Substitutions in a nanobody modelled against a bacterial dehydratase

The target was a 3-hydroxymyristoyl/3-hydroxydecanoyl-(acyl carrier protein) dehydratase from Erwiniaceae: MPGLSEELSHFVVSPPQLICHEGEPDNMRCCFIFTADFSGFHGHFPGNPVLPGIVQIMLARYTAAAGKRARLIGVRRCKFLHSIKPGDTVSVDVKPGRHTGEYQAAIACNHIPCTRIVFELEHTGAWQ

The starting binder was a 120-residue nanobody: QVQLQESGGGLVQPGGSLRLSCAASGSVGSIFFMGWYRQDPGKGRELVALIVDNGKTIYAGSVKGRFTISRDNAKNTVYLEMSSLKPEDTAVYYCNAVLDTGTGRYVHFWGQGTQVTVSS

Modelled complex:
């Protein structure tokens, strides 16, 4: 059944795309913009919508999966630096972590660092 | 460097229609998406609708089914067709263009704003 994950795809303005820079590890990048009616803001908070941390983890998973199925095994670290609000241009950059299946996500709002996540996915395979 | 020129605002009765236009000039080839925000005095800007260079559109729930955003690539112009207008649609409407200046870096350009007033 479609749920919040399917609703996320409605707000994607740039789908997951592999970004290659000389001298740097490849990263996967996705860009989102949410309207205030996005269900991910539900109850968080009346009159002051702020994107919850669990939804931000879902953005990181969505980006790392790059159109494939990927089950979240766990979140090792999550650091919230700045709130994400409706209408913000949200960029999500994910790169491989230290171990197979581990990823590091950096989420920025209008180029301001907002969140850093270290998490693990099952069976993502190599990005192509 | 992008300049945005808005037009089409005005006074309209509830249930009426308006069409807003936003013409982009300058470095228009790098525009990633364009859209409309609206603002009541003393409040932040609310996203109304946007259109991505690949044609994807996103609408605020409050306007979905009543507003339509479209783009004329030959004129580098974005339109907002507003129908079934309600008093709560009253606001200053701002055109926004977002450029992808590099990987992960987005720059916003804004128009001057055009007033839409819906009242009986």
């Amino acid at each position: 059944m479609p749920g919040l994950s399917e609703e996320l795809s409605h707000f994607v303005v740039s789908p997951p795309q592999l970004i290659c820079h000389e001298g740097e590890p490849d990263n996967m990048r996705c860009c989102f913009i949410f309207t205030a009616d996005f269900s991910g803001f539900h109850g968080h908070f009346p009159g002051n919508p702020v994107l919850p941390g669990i939804v931000q983890i879902m953005l990181a998973r969505y980006t790392a999966a790059a159109g494939k199925r990927a089950r979240l095994i766990g979140v090792r670290r999550c650091k919230f630096l700045h709130s994400i609000k409706p209408g913000d241009t949200v960029s999500v950059d994910v790169k491989p972590g230290r171990h197979t299946g581990e990823y590091q996500a950096a989420i920025a709002c209008n180029h301001i660092p907002c969140t850093r996540i270290v998490f693990e996915l099952e069976h993502t395979g190599a990005w192509q | 460097q992008v300049q945005l020129q808005e037009s089409g605002g005005g006074l309209v009765q509830p249930g009426g229609s308006l069409r807003l236009s936003c013409a982009a000039s300058g470095s228009v080839g790098s525009i990633f998406f364009m859209g409309w925000y609206r603002q009541d005095p003393g409040k932040g800007r609310e996203l109304v609708a946007l259109i991505v260079d690949n044609g994807k559109t996103i609408y605020a729930g409050s306007v979905k089914g009543r507003f339509t955003i479209s783009r004329d690539n030959a004129k580098n112009t974005v339109y907002l067709e507003m129908s079934s207008l309600k008093p709560e649609d009253t606001a200053v409407y701002y055109c926004n263009a977002v450029l992808d200046t590099g990987t992960g870096r987005y720059v916003h350009f804004w128009g001057q704003g055009t007033q839409v007033t819906v009242s009986s």

The site ran from a short helix at Ser9 to Phe11, through the loop carrying Val13 and Ser14, and across strands bearing Arg29, Cys31 and Ile33. Target loops containing Thr35, Asp37, Gly87, Thr89 and His111 bordered it. The nanobody met this surface with all three CDR loops and part of its framework. Residues are numbered sequentially along each chain, without an antibody numbering scheme.

All structures and outcomes here were computed, and none was measured. In each round a script altered the best design so far, called the parent, and the variant was compared with it.

Round 1 put aspartate in place of the binder's Phe32 and glutamate in place of Lys56. Phe32, in CDR1, had rested against the target's Val13 and Ser14. Lys56, in CDR2, had touched His10 and hydrogen-bonded to the target backbone at Ser9, His10 and Val12. The pair was predicted to weaken binding greatly, and the starting design remained the parent. No reliable complex emerged. Glutamate cannot donate hydrogen bonds to backbone carbonyls, and aspartate is a poor neighbour for valine, so either could have been responsible.

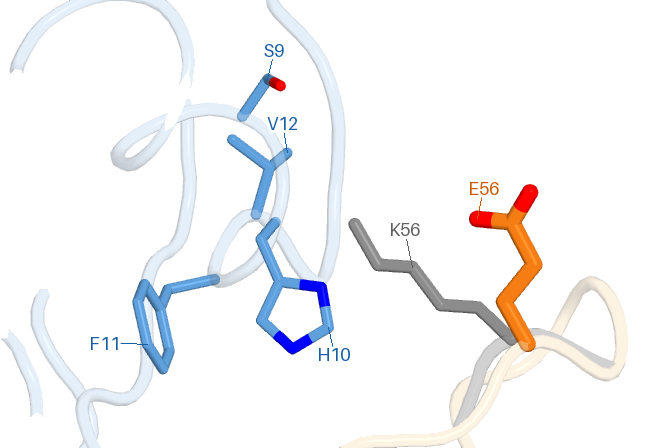
Glutamate in place of Lys56, overlaid on the parent's pose near Ser9 to Val12, with the old side chain gray, the new one orange and target residues blue. The close-ups each come from a single predicted structure, whose polar contacts are dashed; a bond that most other predictions lack is treated as absent in the text.

Round 2 tried glycine in place of Ser30 and histidine in place of Phe32, both in CDR1. Ser30 had no lasting contact with the target, while Phe32 lay against Val13 and Ser14. After these substitutions the model showed a gain in affinity, and the variant became the parent. His32 hydrogen-bonded to the backbone of Val13, and the binder's Phe33 now reached Val13 too. Gly30 stayed clear of the target. A ring with polar nitrogens may suit this exposed backbone, though neither substitution was tested alone.

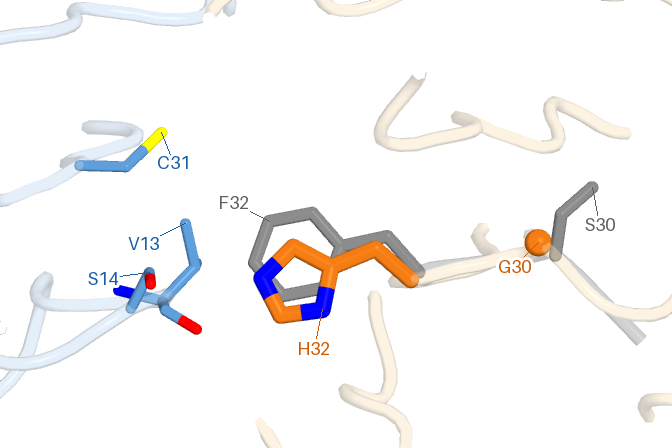
Histidine in place of Phe32 and glycine in place of Ser30, with the target's Val13, Ser14 and Cys31.

Round 3 placed aspartate at Gly104, a CDR3 residue that only grazed the target's Arg29. With it, predicted engagement was impaired, and the parent was kept. Asp104 did lie against Arg29 and form a salt bridge, so the contacts do not explain the loss. Possibly the loop needed a backbone shape that glycine adopts more easily.

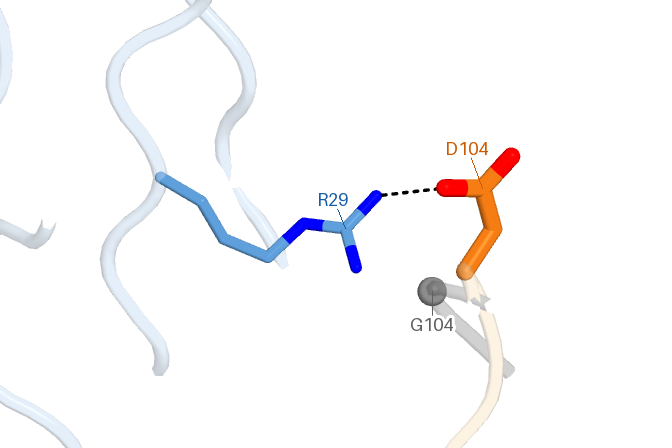
Aspartate in place of Gly104, beside the target's Arg29.

Round 4 used isoleucine in place of Tyr106. This CDR3 tyrosine had leaned on the target's Cys31 and Thr89, with a backbone hydrogen bond to His111. As a result, much of the predicted affinity was lost, and the substitution was dropped. The variant could not be placed on the target with confidence. A shorter, branched side chain probably could not cover the surface that the flat ring had spanned.

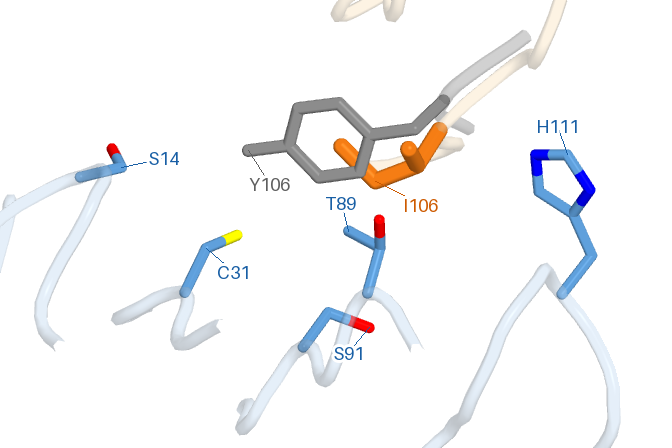
Isoleucine in place of Tyr106, with the target's Ser14, Cys31, Thr89, Ser91 and His111.

Round 5 combined lysine in place of Arg105 with isoleucine in place of Val107. In CDR3, Arg105 had rested on the target's His111 and Val107 had just brushed it. Together they seemed inconsequential for predicted binding, so the parent stood. Lys105 and Ile107 met His111 much as their predecessors had, as might be expected of swaps that conserve charge and hydrophobicity.

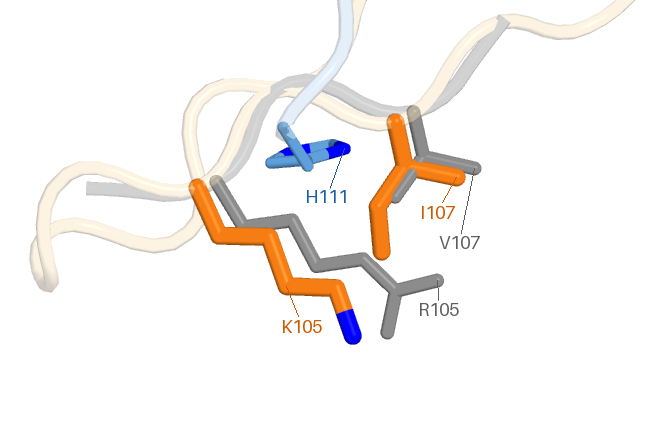
Lysine in place of Arg105 and isoleucine in place of Val107, near the target's His111.

Round 6 put threonine in place of Lys56, the binder's link to the backbone of Ser9, His10 and Val12. This sharply weakened modelled binding and was discarded. No trustworthy pose was found. Backbone carbonyls at the end of a helix make a good home for a positive amine, and threonine likely lacked both the reach and the charge to use them.

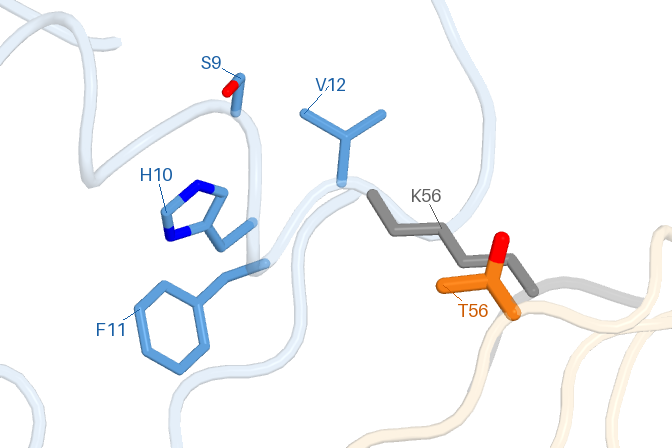
Threonine in place of Lys56, with the target's Ser9, His10, Phe11 and Val12.

Round 7 introduced glutamate in place of Phe33 and phenylalanine in place of Tyr106. Phe33 had sat against the target's Val13 and Ile33, and Tyr106 against Cys31 and Thr89, its backbone bonded to His111. Afterwards the binder showed a large predicted loss relative to the parent, which was retained. The complex was too uncertain to read. A charge between hydrophobic side chains looked the harsher change, but its effect could not be separated from removal of the tyrosine hydroxyl.

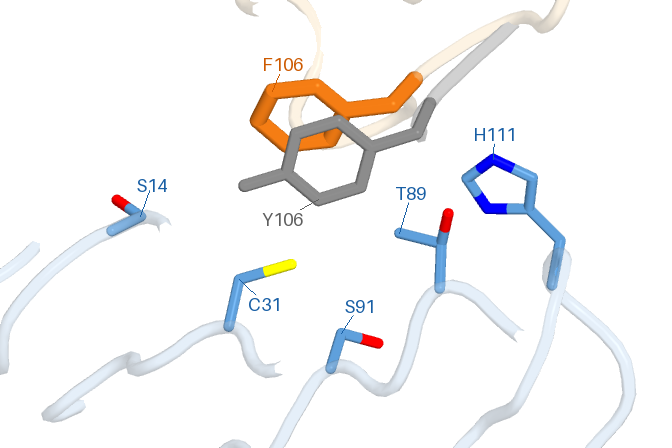
Phenylalanine in place of Tyr106, overlaid on the parent's pose near the target's Cys31, Thr89, Ser91 and His111.

Round 8 tried alanine in place of Phe33, the CDR1 ring touching Val13 and Ile33. The binder's expected engagement was severely impaired, and phenylalanine stayed. Again the model settled on no dependable arrangement. Alanine brought no charge, which suggested that simply losing hydrophobic bulk here was enough to undo the interface.

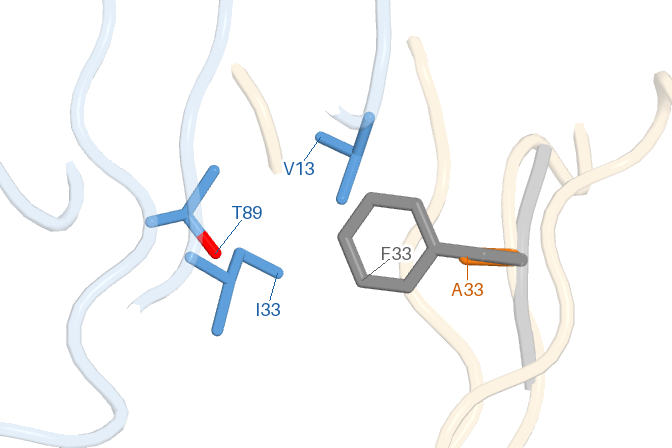
Alanine in place of Phe33, with the target's Val13, Ile33 and Thr89.

Round 9 set isoleucine in place of Lys56, which was still bonded to the target backbone at Ser9, His10 and Val12. Computed affinity fell steeply as a result, and the parent was unchanged. The variant had no credible docked position. Isoleucine's side chain cannot hydrogen-bond, and hydrophobic bulk was apparently no replacement for the amine.

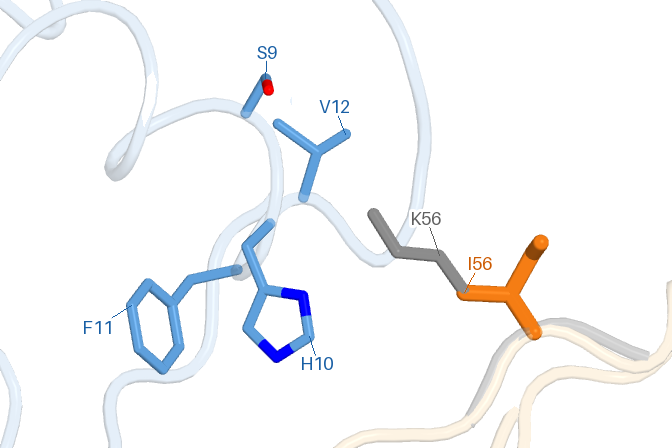
Isoleucine in place of Lys56, overlaid on the parent's pose beside the target's Ser9 to Val12.

Round 10 put proline in place of Tyr59, a CDR2 residue in only glancing contact with the target's Thr35. It seemed highly unfavorable to predicted binding and was not kept. No convincing complex formed, which so marginal a contact hardly explains. Proline lacks a backbone amide hydrogen and may have distorted the binder strand that holds Ile58 against the target's Phe11.

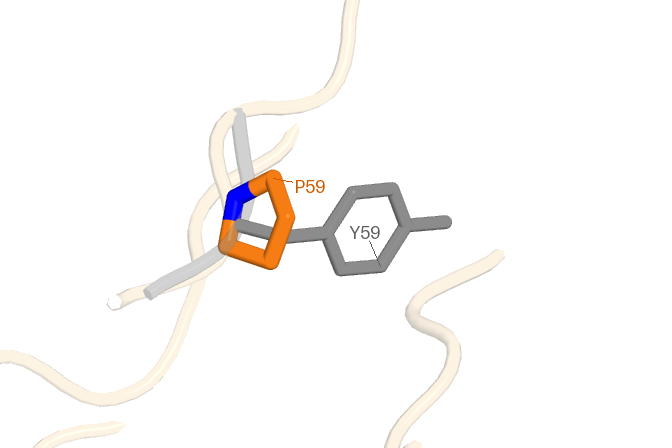
Proline in place of Tyr59, with no target residue near enough to be drawn.

Round 11 put proline in place of Arg105, the CDR3 residue lying on His111. This strengthened modelled binding, and the variant became the parent. Pro105 kept the His111 contact. Meanwhile the binder's Gly104 gained a backbone hydrogen bond to Arg29, Thr103 met Ile19, and the framework's Lys64 formed a salt bridge with Asp37. Leu47 lost its contact with Thr35, as did Tyr106 with Thr89. Arginine, lysine and proline had all reached His111, so positive charge looked unnecessary, and proline may have helped by stiffening the loop in a suitable shape.

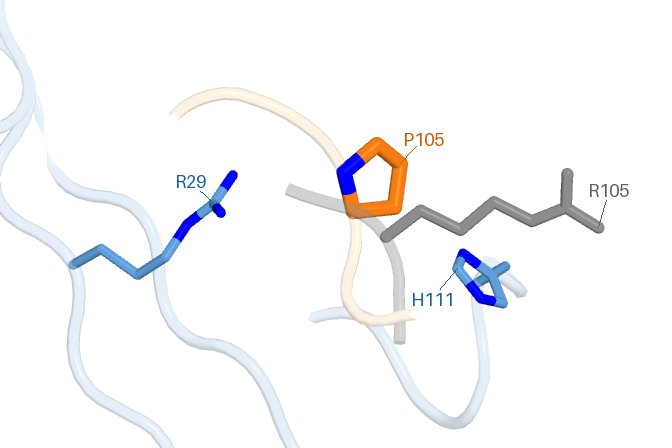
Proline in place of Arg105, with the target's Arg29 and His111.

Round 12 used serine in place of Lys56, which touched His10 and bonded to the backbone of Ser9, His10 and Val12. After this substitution, predicted affinity was far below the parent's, and lysine was retained. The pose could not be established. Like threonine, serine offers a hydroxyl, but probably too near its own backbone to reach the target's carbonyls.

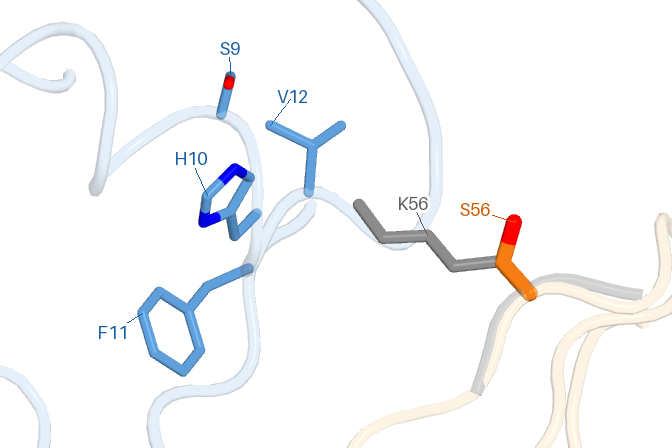
Serine in place of Lys56, with the target's Ser9, His10, Phe11 and Val12.

Round 13 tried glutamine in place of Gly104, whose backbone now hydrogen-bonded to the target's Arg29. Modelled engagement was impaired, so glycine stayed. Gln104 held no persistent contact, and CDR3 rearranged its grip. Pro105 traded His111 for Arg29, Thr103 left Ile19, and Tyr106 replaced His108 against Thr89. With both an acidic and a neutral side chain faring worse, this bend seemed to prefer having none.

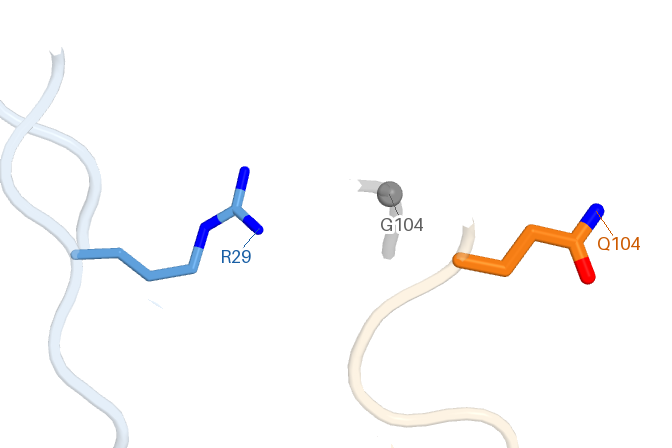
Glutamine in place of Gly104, near the target's Arg29.

Round 14 placed alanine at Val52, a CDR2 residue nestled against the target's Val13. Predicted affinity was lost as a result, and the parent carried on. Ala52 scarcely reached Val13. Although Phe33 picked up Cys31, His32 lost its hydrogen bond to Val13, and Lys56 lost those to Ser9 and Val12. Valine's bulk may have held this stretch of the target in register with the polar groups on either side.

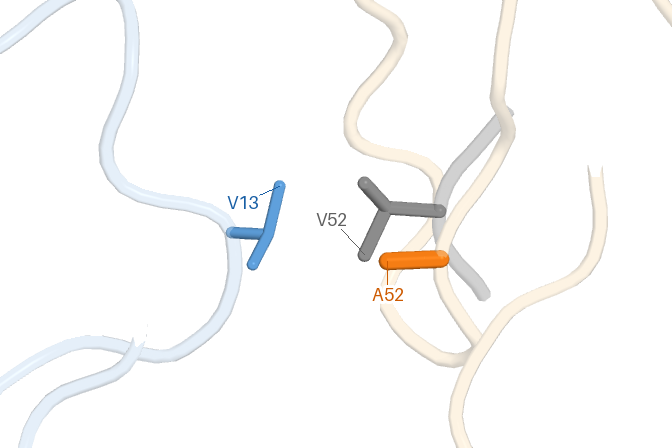
Alanine in place of Val52, beside the target's Val13.

Round 15 put phenylalanine in place of Leu50, the CDR2 residue resting on the target's Ile33. In the model it appeared strongly unfavorable to binding, and leucine was kept. Phe50 still touched Ile33 and the binder's Phe33 gained Cys31, but the His32 hydrogen bond and the Lys64 salt bridge disappeared. The larger ring probably crowded the interface and nudged the nanobody out of position.

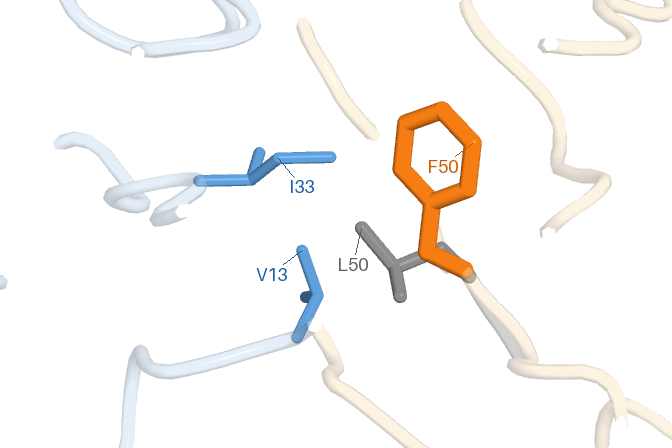
Phenylalanine in place of Leu50, with the target's Val13 and Ile33.

Round 16 tried arginine in place of Lys56, the partner of the target's Ser9, His10 and Val12. It weakened predicted binding and was set aside, though the loss was milder than with threonine, isoleucine or serine. Arg56 preserved the hydrogen bonds and the His10 contact, but Lys64 parted from Asp37 and His108 from Thr89. A long, positive donor seemed to be the basic requirement, with lysine's compact tip perhaps fitting better than arginine's broad one.

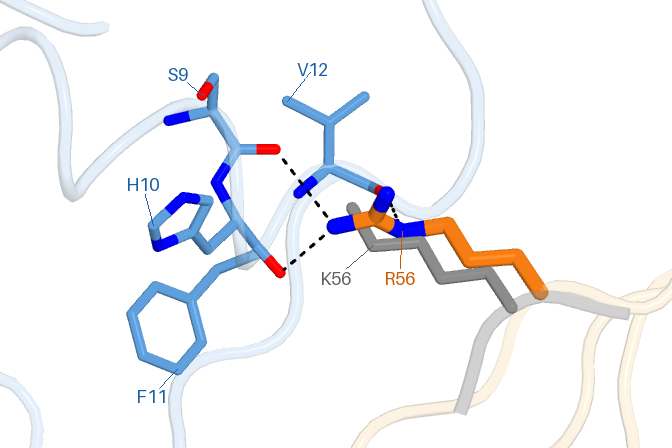
Arginine in place of Lys56, with the target's Ser9, His10, Phe11 and Val12.

Round 17 put asparagine in place of Asp53, a CDR2 residue with no sustained target contact. After it, the binder showed a large gain in predicted affinity and became the parent. Asn53 had no sustained contact either, so direct interactions do not account for the gain. Removing a negative charge may have steadied CDR2 or improved the electrostatics around Lys56.

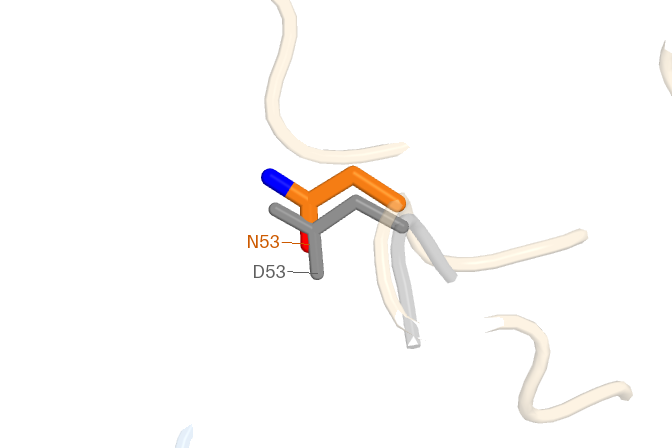
Asparagine in place of Asp53, with no target residue close enough to be drawn.

That variant was the best overall, with a confidently modelled interface and predicted binding far better than the start. It carried Gly30, His32, Asn53 and Pro105: QVQLQESGGGLVQPGGSLRLSCAASGSVGGIHFMGWYRQDPGKGRELVALIVNNGKTIYAGSVKGRFTISRDNAKNTVYLEMSSLKPEDTAVYYCNAVLDTGTGPYVHFWGQGTQVTVSS

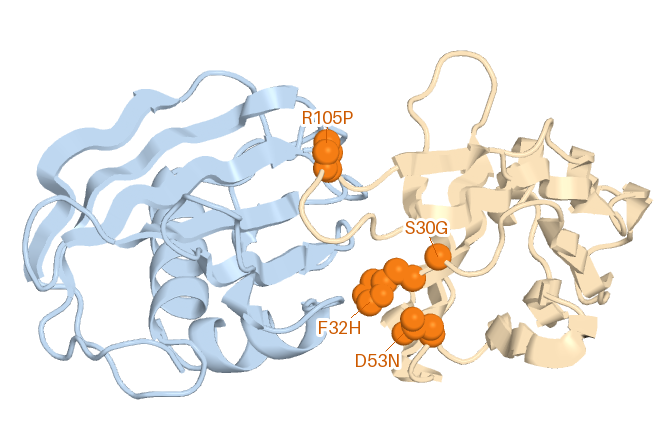
The whole final complex, with the target pale blue, the binder pale orange and side chains that differ from the start as orange spheres.

The predictions favor a binder that offers lysine at position 56 to the target backbone at Ser9, His10 and Val12. Beside it, they favor closely fitted hydrophobic side chains over the target's Val13 and Ile33: phenylalanine at 33, leucine at 50 and valine at 52. Histidine at 32, introduced alongside glycine at 30, adds a hydrogen bond to Val13, and position 53 does better with asparagine than aspartate. In CDR3, the preferred arrangement is glycine at 104 by Arg29, proline at 105 against His111, and tyrosine at 106 across Cys31, Thr89 and Ser91.

The same predictions argue against short or uncharged residues at 56, trimming 33 or 52, enlarging 50, and putting isoleucine at 106 or proline at 59. They also discourage a side chain at 104, even one that makes a salt bridge.